# A minibinder against nitrogen utilization protein B

The starting design was a helical minibinder of 67 residues, modelled with its first helix, third helix and tail against nitrogen utilization protein B from an unclassified Candidatus Pelagibacter.

Target sequence: MYEQIRLIIVQKIYEKITSSNKDIKFKKHPYIRYIKKIFYAYFEREIDLEKILKKHLDNTKINFNNIDLLLKIILKASIYELCYVKKTPSKVVIDEYLNVTARFYDTNQKKLVNAILDSVYKSQ

Starting binder: MSEDEILAYLLRKMKELFEEKGIEKPTPEEVEAAFEEVVKDSGLSPERQRRFLKKLLLAFGVYTDEA

Folding the sequences together gives this model.
């Protein structure tokens, strides 16, 4: 019935960045307040989220600048939920963002997302 | 050329087509049609085209989850 909330969050962030459209509309959803909360917090805290992402990328051979925009959004949005919200169990958050990743990427990107988010989870 | 650079180019060309046709808020079908026109003769594999189309649907705010 309703789209998965993490997919909606990632979609709207991507649309905002790529379309330059200031008028981002959200569909009715039982969790609309949460979706909007994460959407706006992403932009508010983006610099801090990037610092966390870069810290955990240092444990890999992956260069931040080689990660495309959509994958950066998935990583930063999920880091926000793991580090700042802490309401949903971390393993559920990780699994849901891996499902979002799978819609757009293959195994290599899923493994990267899993490794980064597991590293963030364990650092808490 | 990175995937983000290719996407930016495709997005720009599709926006040009929509402006030419007077389309401000394209439907998913209009995005798909414009994409097919822009990638015609591009040399992109069908798999790469499907991945780019998904991201372009996101960029226009019309991606639908069919899960």
């Amino acid at each position: 019935m309703y789209e998965q909330i993490r997919l909606i969050i990632v979609q709207k962030i991507y649309e905002k960045i790529t379309s330059s459209n200031k008028d981002i509309k959200f569909k009715k959803h039982p969790y609309i307040r949460y979706i909007k909360k994460i959407f706006y917090a992403y932009f508010e805290r983006e610099i801090d989220l990037e610092k966390i992402l870069k810290k955990h990328l240092d444990n890999t051979k992956i260069n931040f600048n080689n990660i495309d925009l959509l994958l950066k959004i998935i990583l930063k949005a999920s880091i926000y939920e793991l580090c700042y919200v802490k309401k949903t169990p971390s393993k559920v958050v990780i699994d849901e963002y891996l499902n979002v990743t799978a819609r757009f990427y293959d195994t290599n990107q899923k493994k990267l997302v899993n490794a980064i988010l597991d590293s963030v989870y364990k650092s808490q | 050329m990175s995937e983000d650079e290719i996407l930016a180019y495709l997005l720009r060309k599709m926006k040009e087509l929509f402006e030419e046709k007077g389309i401000e808020k394209p439907t998913p079908e209009e995005v798909e049609a414009a994409f097919e026109e822009v990638v015609k003769d591009s040399g992109l594999s069908p798999e790469r085209q499907r991945r780019f189309l998904k991201k372009l649907l996101l960029a226009f705010g019309v991606y639908t989850d069919e899960a």

On helix 1, binder Asp4 lay against target Asp68 and Leu69, and binder Leu11 against target Thr18. Helix 3 set Leu58 among the target's Gln11, Tyr14, Leu70 and Phe104, flanked by the binder's Lys54 and Lys55. In the tail, Tyr63 and Asp65 reached target Leu7 and Arg103.

All structures and effects here came from computational prediction, not measurement. Each variant was built on, and compared with, the best design so far, called the reference.

## Helix 1 and the tail

For L7V+K13R, the predicted call was enhanced binding. Binder Val7 only grazed target Tyr14, as leucine had, and position 13 made no lasting contact either way. Binder Lys55 stopped packing on target Tyr105. None of this explained the gain, but both substitutions entered the reference.

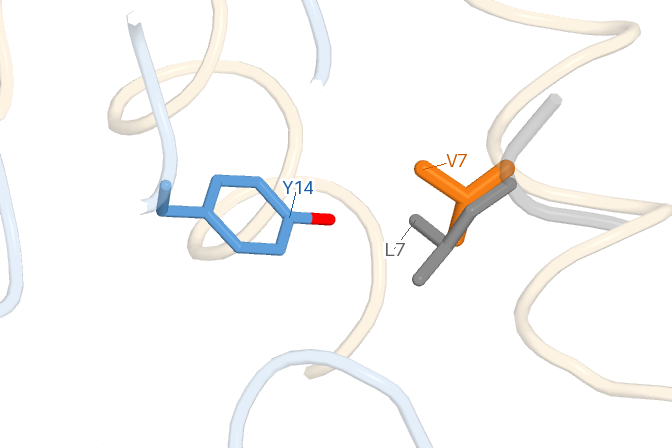
L7V beside target Tyr14, with the old side chain gray, the new one orange and target residues blue. The close-ups each come from a single predicted structure, whose polar contacts are dashed; some don't hold up in repeat predictions, and the text doesn't count them.

Carrying L11K+D65E, the binder was predicted to attach far less firmly, and no reliable pose emerged. Binder Leu11 had packed on target Thr18, while binder Asp65 had formed a salt bridge with target Arg103. Glutamate kept the tail's charge, so placing charged lysine at a packing position was a plausible, though unproven, cause.

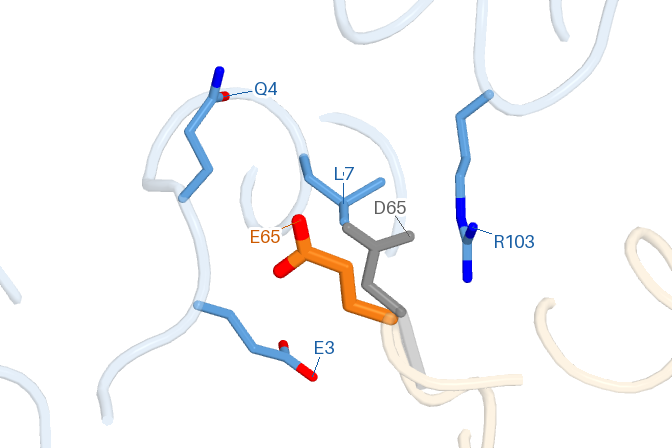
D65E with target Glu3, Gln4, Leu7 and Arg103.

With Y9D+E66P, the modelled complex seemed more tightly bound. Neither binder position held a steady contact before or after, so any effect was presumably indirect, perhaps through proline stiffening the tail. Both substitutions were carried forward.

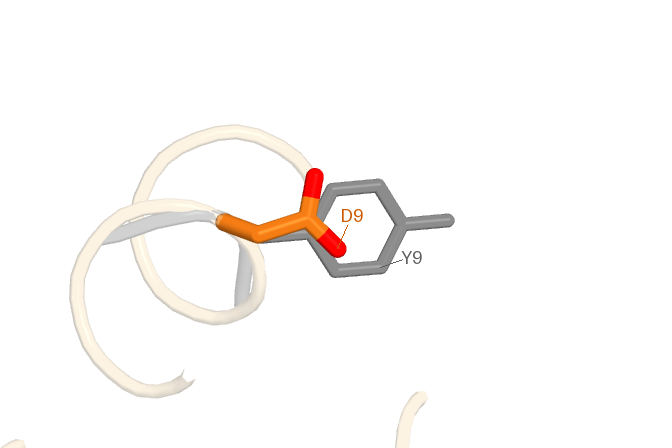
Y9D, with no target residue near enough to draw.

Y63L+T64H seemed to hurt predicted binding. Binder Tyr63 had packed on target Leu7 and Phe104 and made a backbone hydrogen bond with target Gln11, whereas leucine only packed on Gln11. Binder His64 found no partner, and Asp65 lost its hold on target Arg103. This tail apparently gave up contacts without replacing them, and it was dropped.

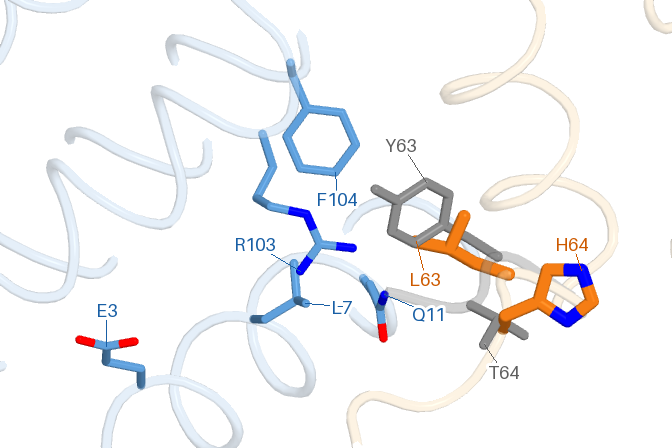
Y63L+T64H with target Glu3, Leu7, Gln11, Arg103 and Phe104.

With K15I+F18L+E36D+D65P, predicted binding weakened. Binder Pro65 still packed on target Leu7 and Arg103 but could not form the salt bridge. Ile15 lost the lysine's faint touch on target Thr18, Ser19 and Ser20, and binder positions 18 and 36 remained without steady contacts. The loss could not be assigned to any one substitution.

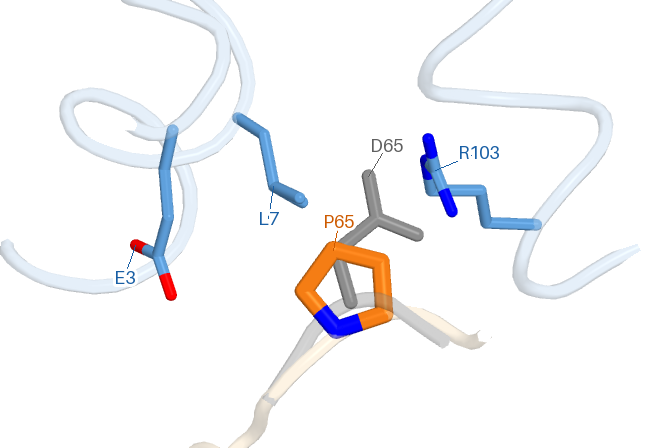
D65P with target Glu3, Leu7 and Arg103.

When T64P+D65P went into the binder, predicted affinity roughly held. The salt bridge vanished again as binder Pro65 packed on target Glu3, but binder Pro66 now packed on target Arg103 and Pro64 brushed it. The charge pair therefore looked dispensable in a proline-rich tail. With no clear gain, the reference stayed.

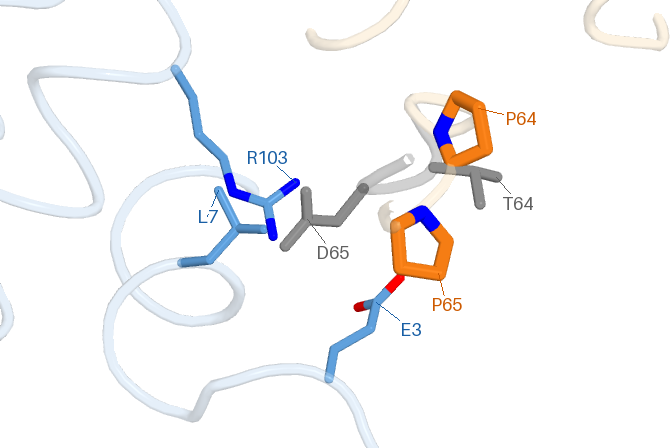
T64P+D65P with target Glu3, Leu7 and Arg103.

For F18L+V62L+Y63N+D65S, the prediction was reduced binding. Binder Asn63 made a backbone hydrogen bond with target Arg103, but the tyrosine's packing on target Leu7 and Phe104 was gone. Binder Ser65 merely skimmed target Glu3, Leu62 skimmed target Gln11, and Leu18 had no steady partner. Although binder Leu58 gained a backbone hydrogen bond with Gln11, the small polar residues probably covered this greasy patch too poorly.

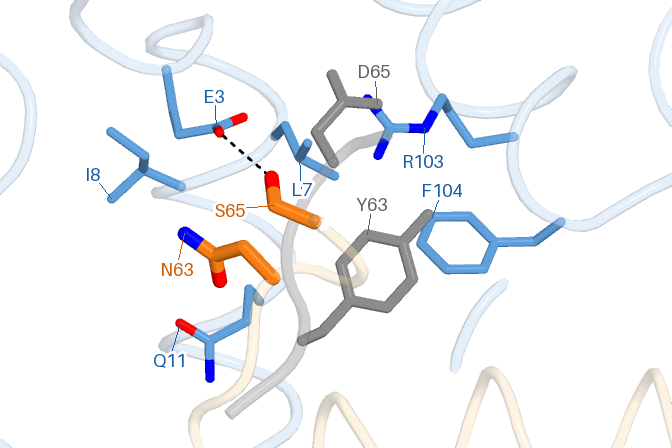
Y63N+D65S with target Glu3, Leu7, Ile8, Gln11, Arg103 and Phe104.

## Around target Asp68, Leu69 and Leu70

Carrying D4N+L11F, the binder was expected to attach much less firmly. Binder Asp4 had sat near the like-charged target Asp68, so neutralizing it might have looked helpful, but it had also hydrogen-bonded to the backbone of target Leu69. Asparagine kept only the packing on Leu69. The bulkier binder Phe11 packed on target Ser19 instead of Thr18, and binder Lys55 came off target Leu70. Either substitution could have unsettled the fit.

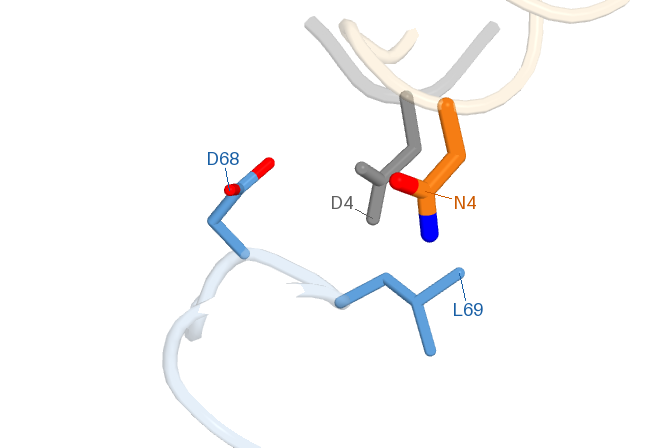
D4N with target Asp68 and Leu69.

With D4N+K55A, the complex seemed far more loosely bound in the prediction, which found no dependable pose. Binder Lys55 had laid its hydrocarbon stem on target Tyr14 and Leu70 and paired its charge with target Asp68. Alanine had neither the reach nor the charge, and Asp4 was replaced too, so both sides of this polar contact patch were altered at once.

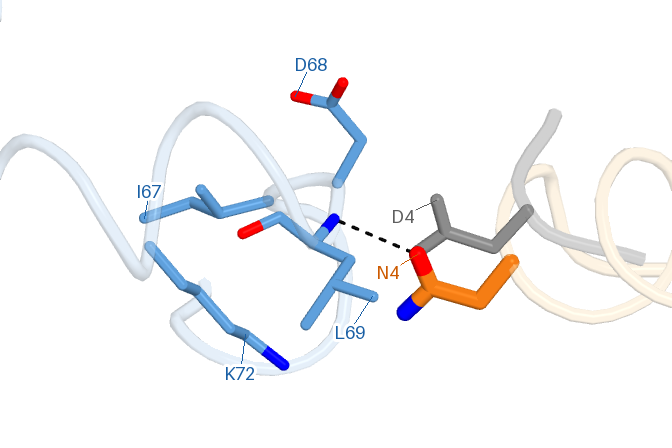
D4N with target Ile67, Asp68, Leu69 and Lys72.

K55R+L58Q seemed to hurt predicted binding badly, leaving the placement uncertain. Arginine preserved the charge at binder position 55, though with a broader tip. Glutamine put a polar amide where binder Leu58 had nestled against target Tyr14, Leu70 and Phe104. Burying an amide there would be costly, but the two effects were not separated.

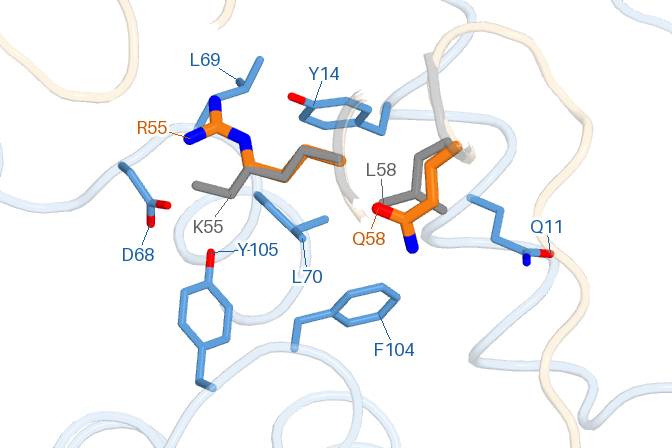
K55R+L58Q overlaid on the reference pose, with target Gln11, Tyr14, Asp68, Leu70 and Phe104.

## Around target Arg103 and Phe104

With K54R+D65E, modelled binding weakened. Binder Glu65 kept the aspartate's packing and its salt bridge with target Arg103. Binder Arg54 still lay on target Phe104 but lost the lysine's hydrogen bond to the Arg103 backbone. That suggested the geometry of the lysine tip mattered beyond its charge.

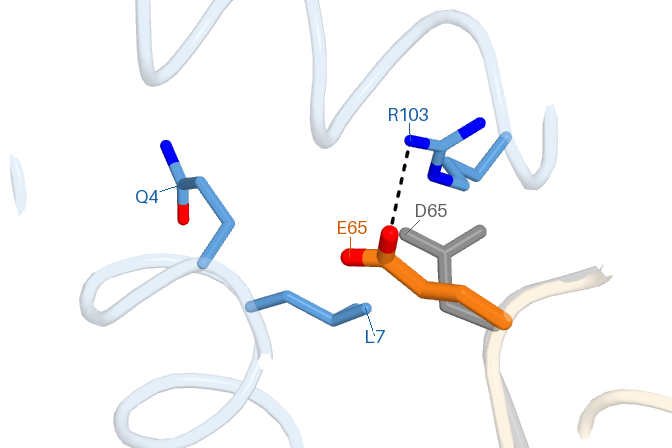
D65E with target Gln4, Leu7 and Arg103.

When Y63L+T64P+D65P+A67N went into the binder, predicted affinity rose. Binder Leu63 now spread across target Glu3, Leu7, Ile8 and Gln11, while binder Pro64 took over the packing on target Phe104. Pro64 and Pro65 both made backbone hydrogen bonds with target Arg103, which binder Asn67 lightly touched. Binder Leu58 also gained a backbone hydrogen bond with target Gln11.

Y63L had fared worse beside His64, and the prolines without Y63L and A67N had been neutral. The benefit thus seemed cooperative, with a stiffer tail perhaps positioning the leucine. This variant became the reference.

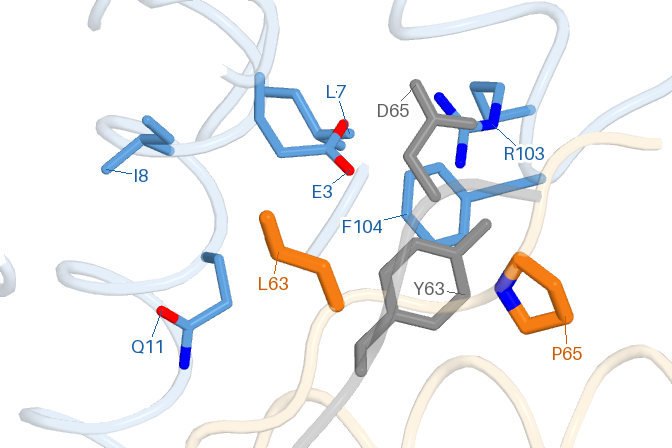
Y63L+D65P with target Glu3, Leu7, Ile8, Gln11, Arg103 and Phe104.

## The helical faces

For D4E+L58F+F60Q+L63E, the predicted call was sharply reduced binding. Binder Phe58 kept the leucine's partners and also reached target Leu7 and Val10, and binder Glu63 formed a salt bridge with target Arg103. However, the pose shifted. Binder Glu4 lost the aspartate's contacts, position 63 left target Ile8 and Gln11, and binder Pro65 lost its backbone hydrogen bond. Binder Gln60 stayed peripheral. The new contacts apparently did not make up for the displaced ones.

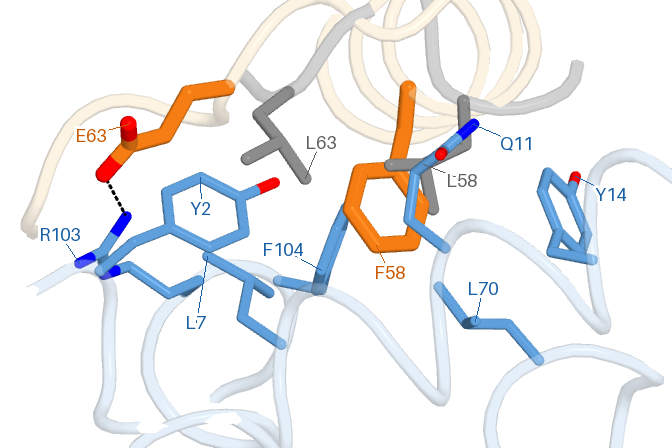
L58F+L63E with target Tyr2, Leu7, Gln11, Tyr14, Leu70, Arg103 and Phe104.

Carrying A8Q+A33E, the binder was predicted to attach about as firmly as before. Neither position engaged the target steadily with either side chain, which fitted the neutral result. The pair was not retained.

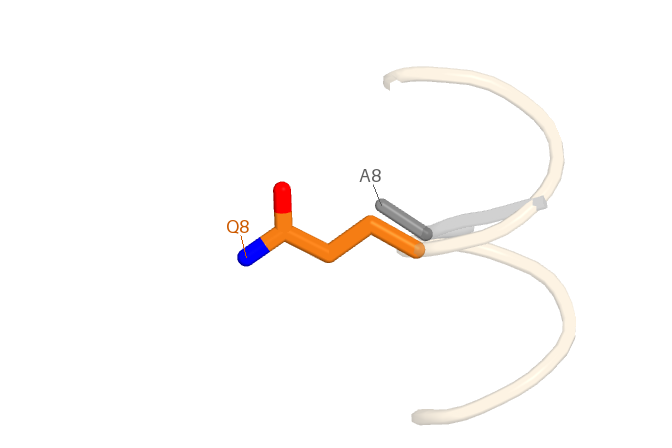
A8Q, with no target residue within drawing range.

With K54E+L58I+A59R+L63G, the computed complex seemed much looser and had no trustworthy pose. Glutamate reversed the charge that had faced the backbone of target Arg103, and isoleucine moved the branch point of the central leucine. Arginine added bulk where binder Ala59 had sat against target Tyr14, and glycine removed the tail's leucine side chain. Any of these could have contributed.

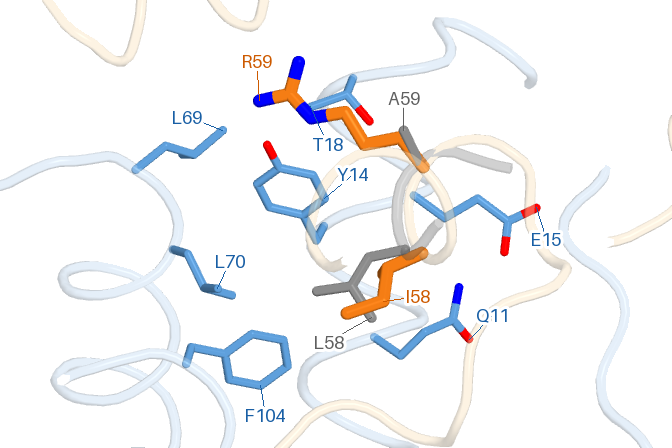
L58I+A59R overlaid on the reference pose, with target Gln11, Tyr14, Glu15, Thr18, Leu70 and Phe104.

L11H+R51I+F60V+G61Y seemed very damaging to predicted binding, again without a settled pose. Histidine replaced the binder leucine that had packed on target Thr18. Binder Arg51 had only skirted target Phe104, and binder Phe60 and Gly61 had skirted target Glu15. Tyrosine might also have disrupted a glycine-dependent turn into the tail, but no culprit was isolated.

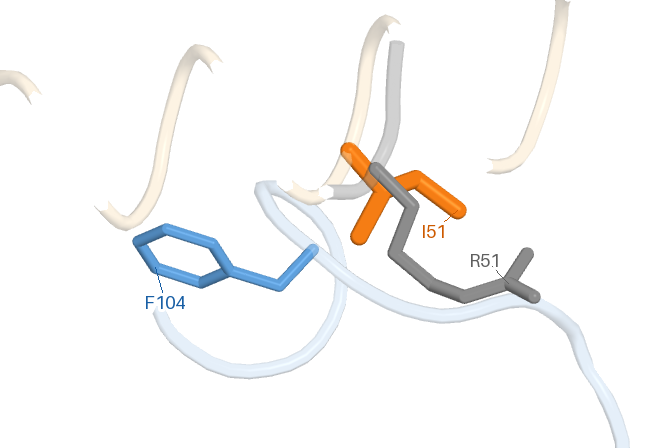
R51I overlaid on the reference pose, with target Phe104.

## What the predictions favored

The best design carried L7V+Y9D+K13R+Y63L+T64P+D65P+E66P+A67N. Its modelled interface was confident, and it was predicted to bind far better than the start.

Final binder: MSEDEIVADLLRRMKELFEEKGIEKPTPEEVEAAFEEVVKDSGLSPERQRRFLKKLLLAFGVLPPPN

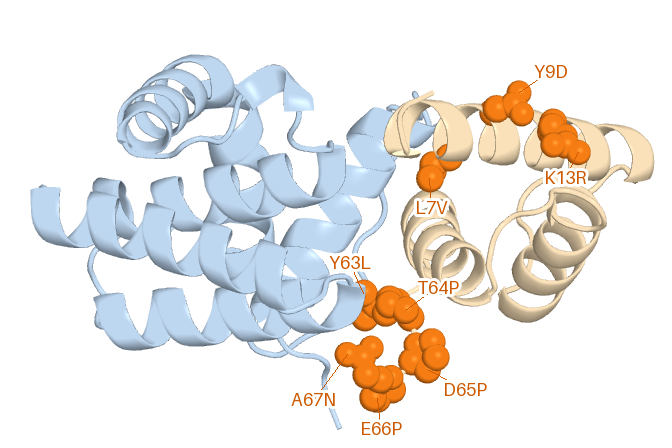
The final complex, with the target pale blue, the binder pale orange and side chains that differ from the start as orange spheres.

The predictions favored leucine at binder position 58, against target Tyr14, Leu70 and Phe104, with a small Ala59 beside it. They favored lysines at 54 and 55, whose stems packed while their tips met the target's Arg103 backbone and Asp68. On helix 1, they favored Asp4 at the target's Leu69 backbone, despite the nearby like charge, and Leu11 on target Thr18. These positions were only ever changed alongside others, so each preference remained an inference.

In the tail, the predictions favored Leu63 over target Leu7 and Ile8, provided it came with the proline-rich segment that covered target Phe104 and bonded to Arg103 through the backbone. A salt bridge to Arg103 was optional. The changes to avoid were polar or bulkier residues at binder positions 11 and 58, small or polar ones at 63, and even conservative swaps at 4, 54, 55 and 58.